# Fitting a nanobody to signal peptidase I

A site that mixes oily side chains, a strand backbone and charged groups sets a binder several tasks at once: cover the hydrophobic surface, satisfy hydrogen bonds and find partners for any buried charge. Here that site spans helix, strand and loop residues of signal peptidase I from Bacteroidia, and the binder is a nanobody.

Target sequence, possibly a single domain: MSQLSPDNYRLILEELLLKKNPVKVSVRGMSMFPMLMKDDLVIVSPTNYQELKKGDIVVFEKNDTLVAHRLLDKQDGFLLTRGDGNRCADQALAYEKVKGKVSQVVKSRWKIAKYATRKPGRILAYTGTLTGPLFWASGIIAYKLVLLFRRLKTHNP

Starting nanobody: QVQLVESGGGLVQTGGSLRLSCAASGRTISTYNVGWFRQAPGKEREFVSSISRNGDYIFYANSVKGRFTISRDNAKNTVYLQMNSLKAEDTAVYYCAADRIFAYEPGDPELYDYWGQGTQVTVSS

This is the structural model for those sequences.
Amino acid sequence: MSQLSPDNYRLILEELLLKKNPVKVSVRGMSMFPMLMKDDLVIVSPTNYQELKKGDIVVFEKNDTLVAHRLLDKQDGFLLTRGDGNRCADQALAYEKVKGKVSQVVKSRWKIAKYATRKPGRILAYTGTLTGPLFWASGIIAYKLVLLFRRLKTHNP
Amino acid sequence: QVQLVESGGGLVQTGGSLRLSCAASGRTISTYNVGWFRQAPGKEREFVSSISRNGDYIFYANSVKGRFTISRDNAKNTVYLQMNSLKAEDTAVYYCAADRIFAYEPGDPELYDYWGQGTQVTVSS
Repeated sequence: MSQLSPDNYRLILEELLLKKNPVKVSVRGMSMFPMLMKDDLVIVSPTNYQELKKGDIVVFEKNDTLVAHRLLDKQDGFLLTRGDGNRCADQALAYEKVKGKVSQVVKSRWKIAKYATRKPGRILAYTGTLTGPLFWASGIIAYKLVLLFRRLKTHNP
Repeated sequence: QVQLVESGGGLVQTGGSLRLSCAASGRTISTYNVGWFRQAPGKEREFVSSISRNGDYIFYANSVKGRFTISRDNAKNTVYLQMNSLKAEDTAVYYCAADRIFAYEPGDPELYDYWGQGTQVTVSS
């Protein structure tokens, strides 16, 4: 643990995905609220530009960290992405920065997460201008309520 | 569905060596990535070492690097942890853990689905 830096993790992820091996990853942020939340466990799988489709959750490098955001569009080797819970789309992303895509949610405290890679979640690629600000605002409220009531200790699957 | 049983623990003097085994049953270990963790009384479980299912990626915690060696023998359906130059701080219950999918953070126990029951290692002066 103490000798594994974020840079080492990214290099290993890249190598495994280049060799067609999926990788299990813990979600860290709230940018994909409500579909993915902190501590959800996902599988990041190999992908290529041709296989990527609107609605996929792509994993890419930004500012020395890994980010998982919804694919909104692709053109000429560039991708437009947005976190489901973000107000705005990301800057255009060169495909070369993509490390893989989220293929499955394997563990979550929240049942909604199973739809993150399926049709209900994929619709957010089309509605993000409206749903992004709403999810951003509701995510802040949900986070505050969780802290207040401490009800996340138990959750039926 | 894989079941893991650790063995090879015991009492050893400082500077000594032990070889831990993680024997798998129910499934072949060759399709699993395997990690070793340890837990001293009153402390959180900590990462020791891991090996990918192909053997291509091996990791060690800094505290054991150069002293411990992880290996796998798929013909015996077993993963080993050779522990040399043992110190008092190596005293703990050692657990092996396995998962089919490589953990992005191999030291995160939440990323391993299958666990053994543990074997005690005690290092005395």

All structures and binding effects here are model predictions, and experiments might show otherwise. Residues are numbered sequentially along each chain, not by an antibody scheme. Each round makes replacements in the reference, the best design so far, and is compared with it.

## CDR3 along the target's helix and strand

Q: In round 1, what does the nanobody replacement D108T do?

A: It is predicted to improve binding, and the variant becomes the reference. The aspartate only grazes target S26, and threonine makes no lasting contact. Binder P106 also leaves target L4, and binder E110 loses its salt bridge to target K107, so the contacts do not explain the gain.

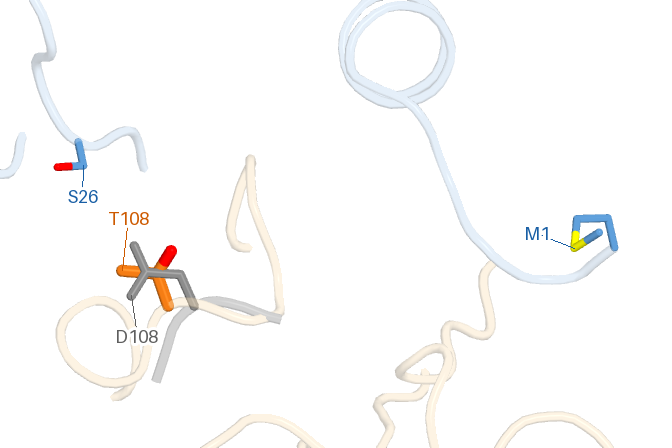
D108T near target M1 and S26, with the old side chain gray, the new one orange and target residues blue. In every panel, a dashed line is a polar contact in that particular model; the discussion ignores those that don't recur across predictions.

Q: Round 2 combines F102I and Y104F. How does the nanobody fare?

A: It is expected to be a much weaker binder. In the reference, F102 rests against target I12 and L16, while Y104 meets target Y9, R10, L13, V25 and L66. Both hydrogen-bond to target K24, backbone to backbone. The variant cannot be placed reliably, leaving the effects of losing the ring and the hydroxyl unresolved.

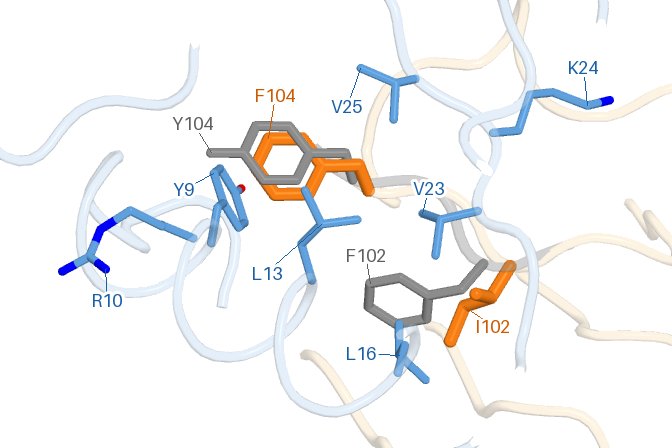
F102I and Y104F with target Y9, L13, L16 and K24.

Q: What happens when round 3 pairs I101V with F102I?

A: The pair is predicted to impair binding severely. Binder I101 lies against target V23, K24 and I43, next to F102 on the helix. Shrinking both neighbors may leave this surface poorly covered, but there is no dependable pose to confirm it.

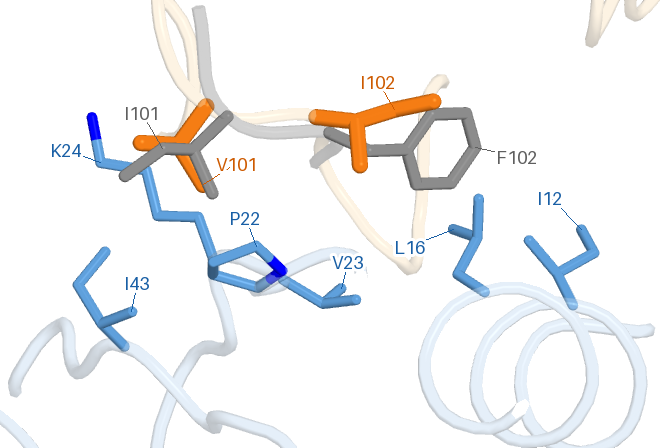
I101V and F102I with target I12, L16, V23 and I43.

Q: How do the arginines of round 4, Y104R and L111R, affect the design?

A: A far weaker binder is expected. Like Y104, binder L111 covers largely hydrophobic surface, touching target K24, V25 and L41 while its backbone bonds to K24. Positive charges plausibly suit neither the oily patch nor the lysine, though the new contacts are uncertain.

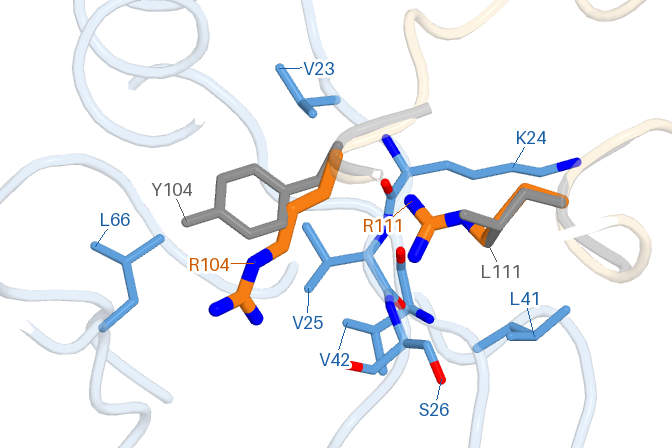
Y104R and L111R, laid onto the earlier design's pose, with target K24, V25, L41 and L66.

Q: What follows from D99L with L111N in round 5?

A: These replacements are predicted to impair binding greatly. Leucine cannot keep the salt bridge from binder D99 to target K24, and asparagine brings a polar amide to the patch under binder L111. Either could matter, and no trustworthy pose emerges.

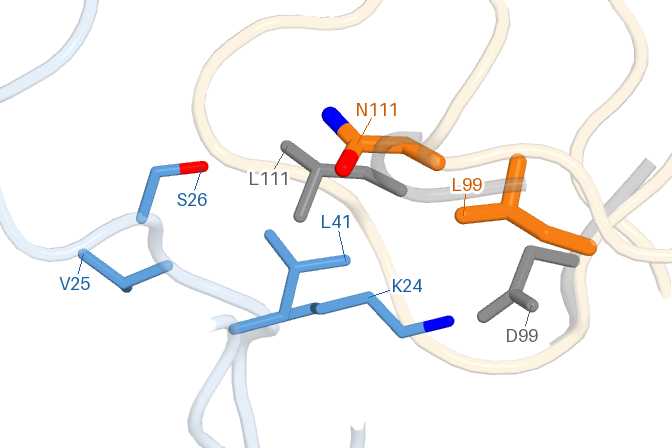
D99L and L111N with target K24, V25, S26 and L41.

## CDR2 and CDR3 across the site

Q: Round 6 makes F59Q in CDR2 and I101Y in CDR3. What is the result?

A: The variant is expected to be a much weaker binder. Binder F59 covers target L4, Y9 and I12, a surface that glutamine may suit less well. Tyrosine may also crowd the space that I101 fills, but without a reliable pose both ideas remain guesses.

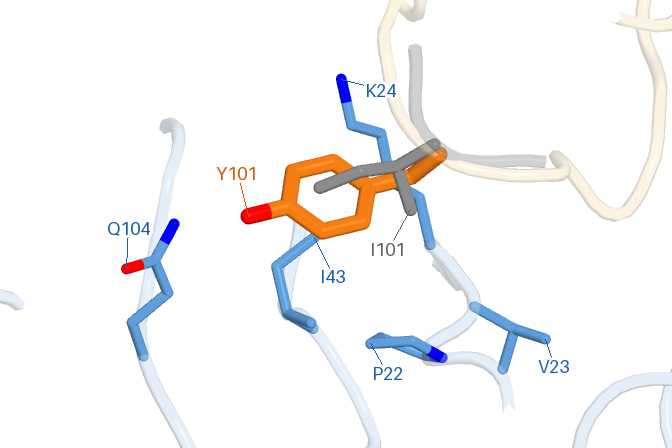
I101Y with target P22, V23, K24, I43 and Q104.

Q: Where do R53N and F102V leave the design in round 7?

A: Binding is predicted to be heavily impaired. Binder R53 hydrogen-bonds to target N21, and F102 spans target I12 and L16. The shorter side chains may fall short of these partners, although the variant's placement is uncertain.

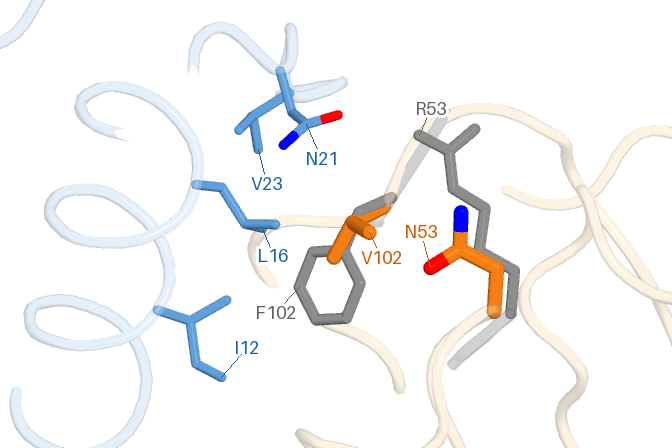
R53N and F102V with target I12, L16, N21 and V23.

## The CDR3 acids and the helix face

Q: What do E105D and E110Y bring in round 8?

A: They are expected to give a far weaker binder. Binder E105 lies against target Y9 and forms a salt bridge with target R28, whereas E110 only brushes target L41. Aspartate keeps the charge with less reach, and tyrosine trades charge for bulk. No credible pose shows which matters.

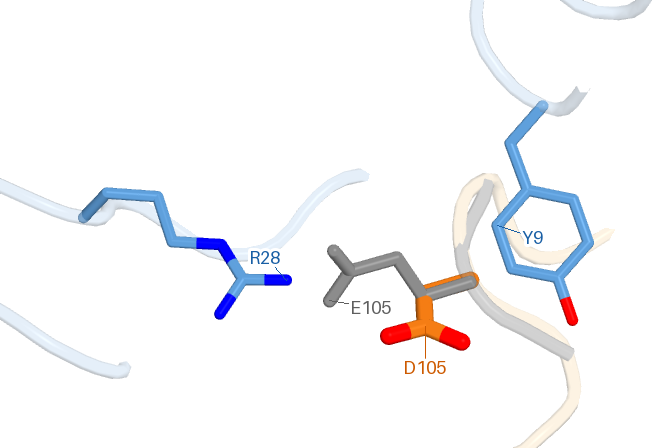
E105D with target Y9 and R28.

Q: Round 9 makes only F102L. How does leucine compare?

A: It is predicted to impair binding sharply. Leucine keeps the backbone bond to target K24 and the contact with target L16, but loses target I12. Hydrophobic character alone therefore seems insufficient here.

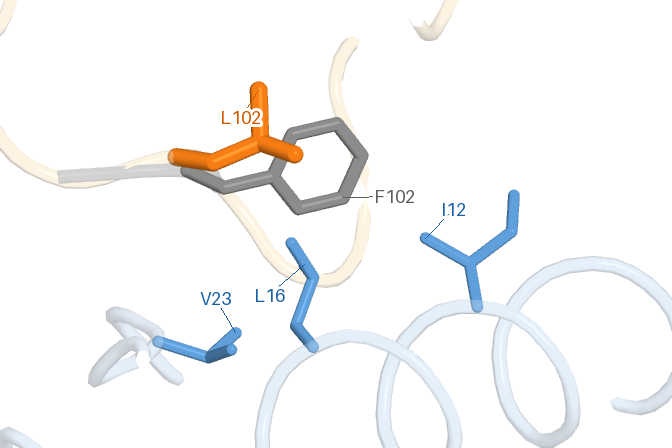
F102L with target I12, L16 and V23.

Q: What comes of F102I with E105P in round 10?

A: This variant is expected to be a stronger binder and becomes the reference. I102 touches target L16 and N21 and keeps the backbone bond, while P105 gives up the glutamate's contacts with target Y9 and R28. Binder Y104 gains hydrogen bonds to the backbone of target Y9 and R10. In CDR2, R53 loses its bond to target N21, and Y57 leaves target I12 and rests on target E15 instead of bonding to it.

Like leucine, isoleucine misses target I12, so that loss cannot fully explain round 9. Proline may shape the loop to suit isoleucine, but neither replacement is tested alone.

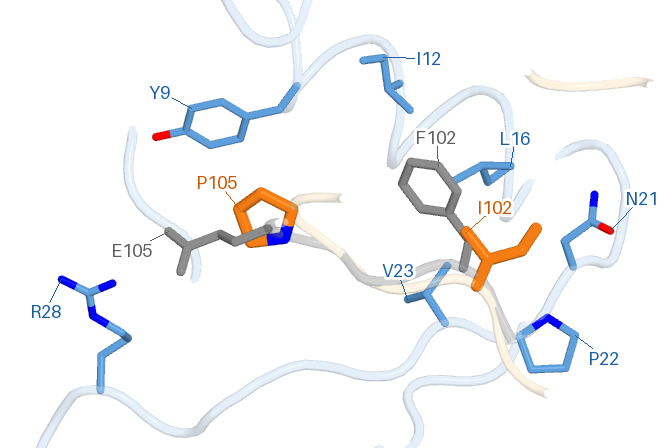
F102I and E105P with target Y9, I12, L16, N21 and R28.

## Around target K24

Q: In round 11, what is the effect of I58L and D99S?

A: They are predicted to impair binding. Neither residue at binder position 58 holds a steady contact, and serine turns the salt bridge to target K24 into a hydrogen bond. Binder I101 gains target P22, while Y104 loses its bond to target R10. The lost charge pairing is a plausible cause, though not an isolated one.

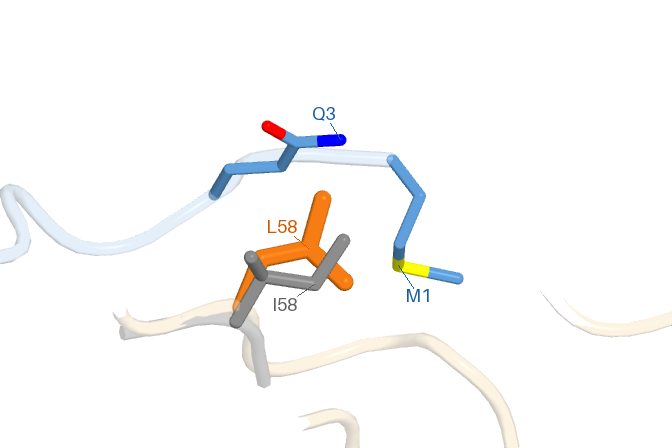
I58L with target M1 and Q3.

Q: Round 12 introduces A103P and Y104F. How does binding respond?

A: It is predicted to improve, and both replacements enter the reference. Proline, like alanine, only skims target K24. F104 keeps the backbone bond to K24 but lacks tyrosine's bonds to target Y9 and R10. Its ring stays on target Y9 and L13 and exchanges V23, V25 and L66 for the helix residues I12 and L16. Binder D99, I101 and I102 add packing against target K24, P22 and V23, respectively.

This design contains the very pair from round 2, which suggests that the prolines now flanking position 104 change which side chains fit.

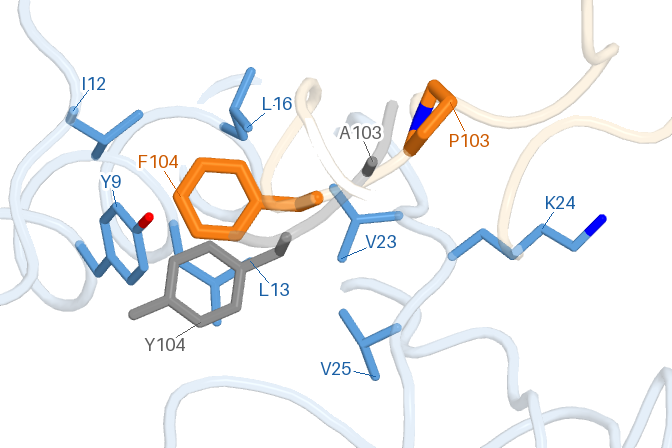
A103P and Y104F with target Y9, I12, L13, L16 and K24.

Q: What do I58T and P103T do in round 13?

A: A much weaker binder is expected. Position 58 loses its faint touch on target M1 and S2, T103 presses against target K24, and the nanobody shifts. Binder I102 leaves target L16 and N21, and D99 loses its packing on K24. New contacts from binder R53 to target N21, and from Y57 to target I12 and E15, apparently do not compensate.

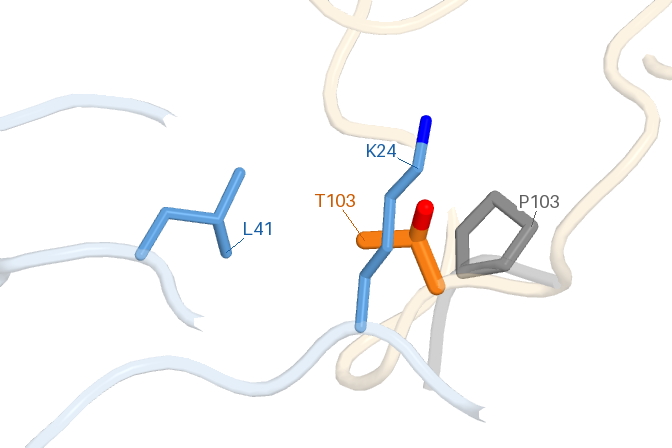
P103T with target K24 and L41.

Q: How does round 14, with P103L and L111V, turn out?

A: The combination is predicted to impair binding greatly. L103 settles against target K24, while the shorter V111 keeps its backbone bond and target L41 but stops packing against K24 and V25. The CDR2 contacts of round 13 appear again, and binder D99, I102 and P106 lose packing on target K24, N21 and L4, respectively. Either replacement could be responsible.

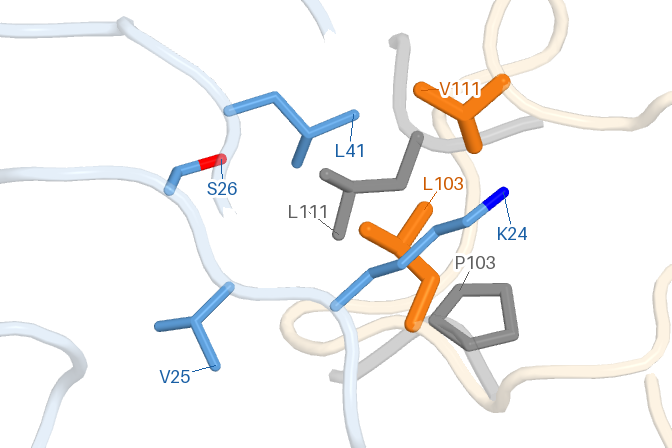
P103L and L111V with target K24, V25, S26 and L41.

Q: Round 15 tries I102M with L111T. What changes?

A: The variant is expected to be a weaker binder. Both backbone bonds to target K24 survive, but methionine misses target N21 and threonine misses target L41. Binder F104 gains target V23, while I101 loses target P22. A more flexible chain at 102 or a smaller, more polar one at 111 may fit less closely.

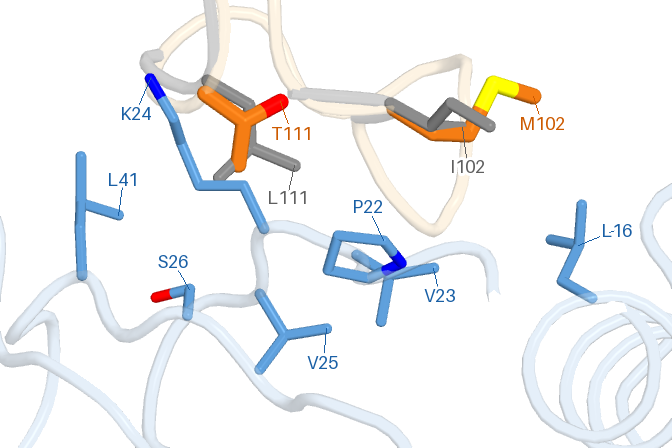
I102M and L111T with target L16, V23, K24, V25 and L41.

Q: What does P103T do by itself in round 16?

A: It is predicted to impair binding severely, so the loss in round 13 does not require I58T. Threonine again leans on target K24, and the same CDR2 contacts form. Binder D99, I102 and L111 lose packing on target K24, N21 and V25, respectively. Since proline itself hardly meets the target, its value probably lies in restricting the backbone and positioning its neighbors.

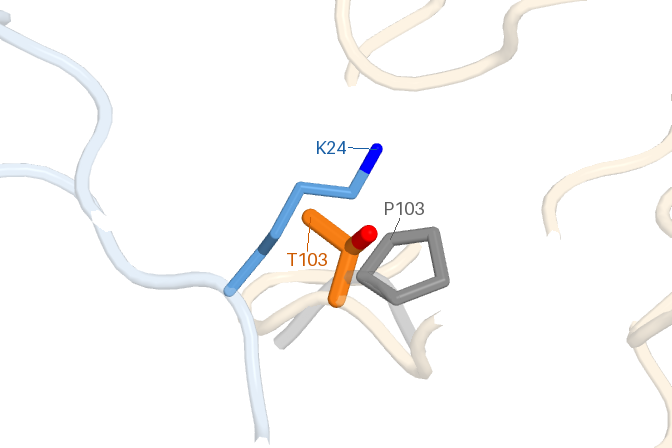
P103T with target K24.

## The whole interface

The best design comes from round 12 and carries D108T, F102I, E105P, A103P and Y104F. It is expected to be a much stronger binder than the starting nanobody, and its interface is modelled with confidence.

Final sequence: QVQLVESGGGLVQTGGSLRLSCAASGRTISTYNVGWFRQAPGKEREFVSSISRNGDYIFYANSVKGRFTISRDNAKNTVYLQMNSLKAEDTAVYYCAADRIIPFPPGTPELYDYWGQGTQVTVSS

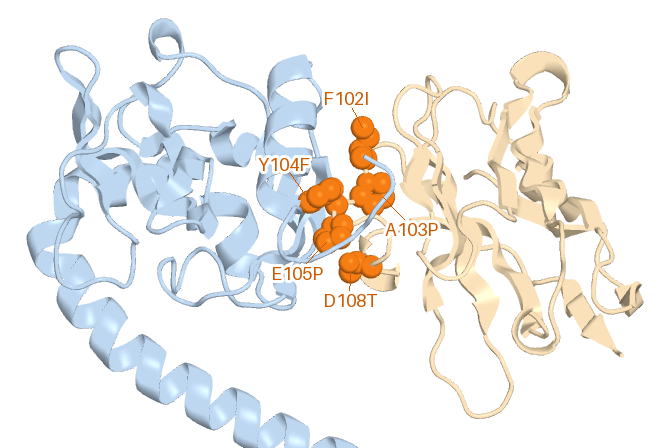
The final complex, with the target pale blue, the binder pale orange and side chains that differ from the start as orange spheres.

The predictions favor a CDR3 organized around target K24. The backbone at binder positions 102, 104 and 111 hydrogen-bonds to this lysine, while the acids D99 and D113 pair with its charge. Hydrophobic side chains surround it: binder I101 and L111 cover the strands, I102 bridges strand and helix, and F104 lies on the helix alongside the CDR2 aromatics Y57 and F59.

Loop shape appears to matter too. Proline is favored at binder position 103, and isoleucine at 102 and phenylalanine at 104 come out ahead only alongside newly added prolines. The predictions argue against threonine at 103 and against leucine at 102 in the earlier loop. On the less direct evidence of paired replacements, they also favor keeping the acid at 99 and the ring at 59, and avoiding a change of size at 101, arginine at 104, and smaller, polar or charged side chains at 111.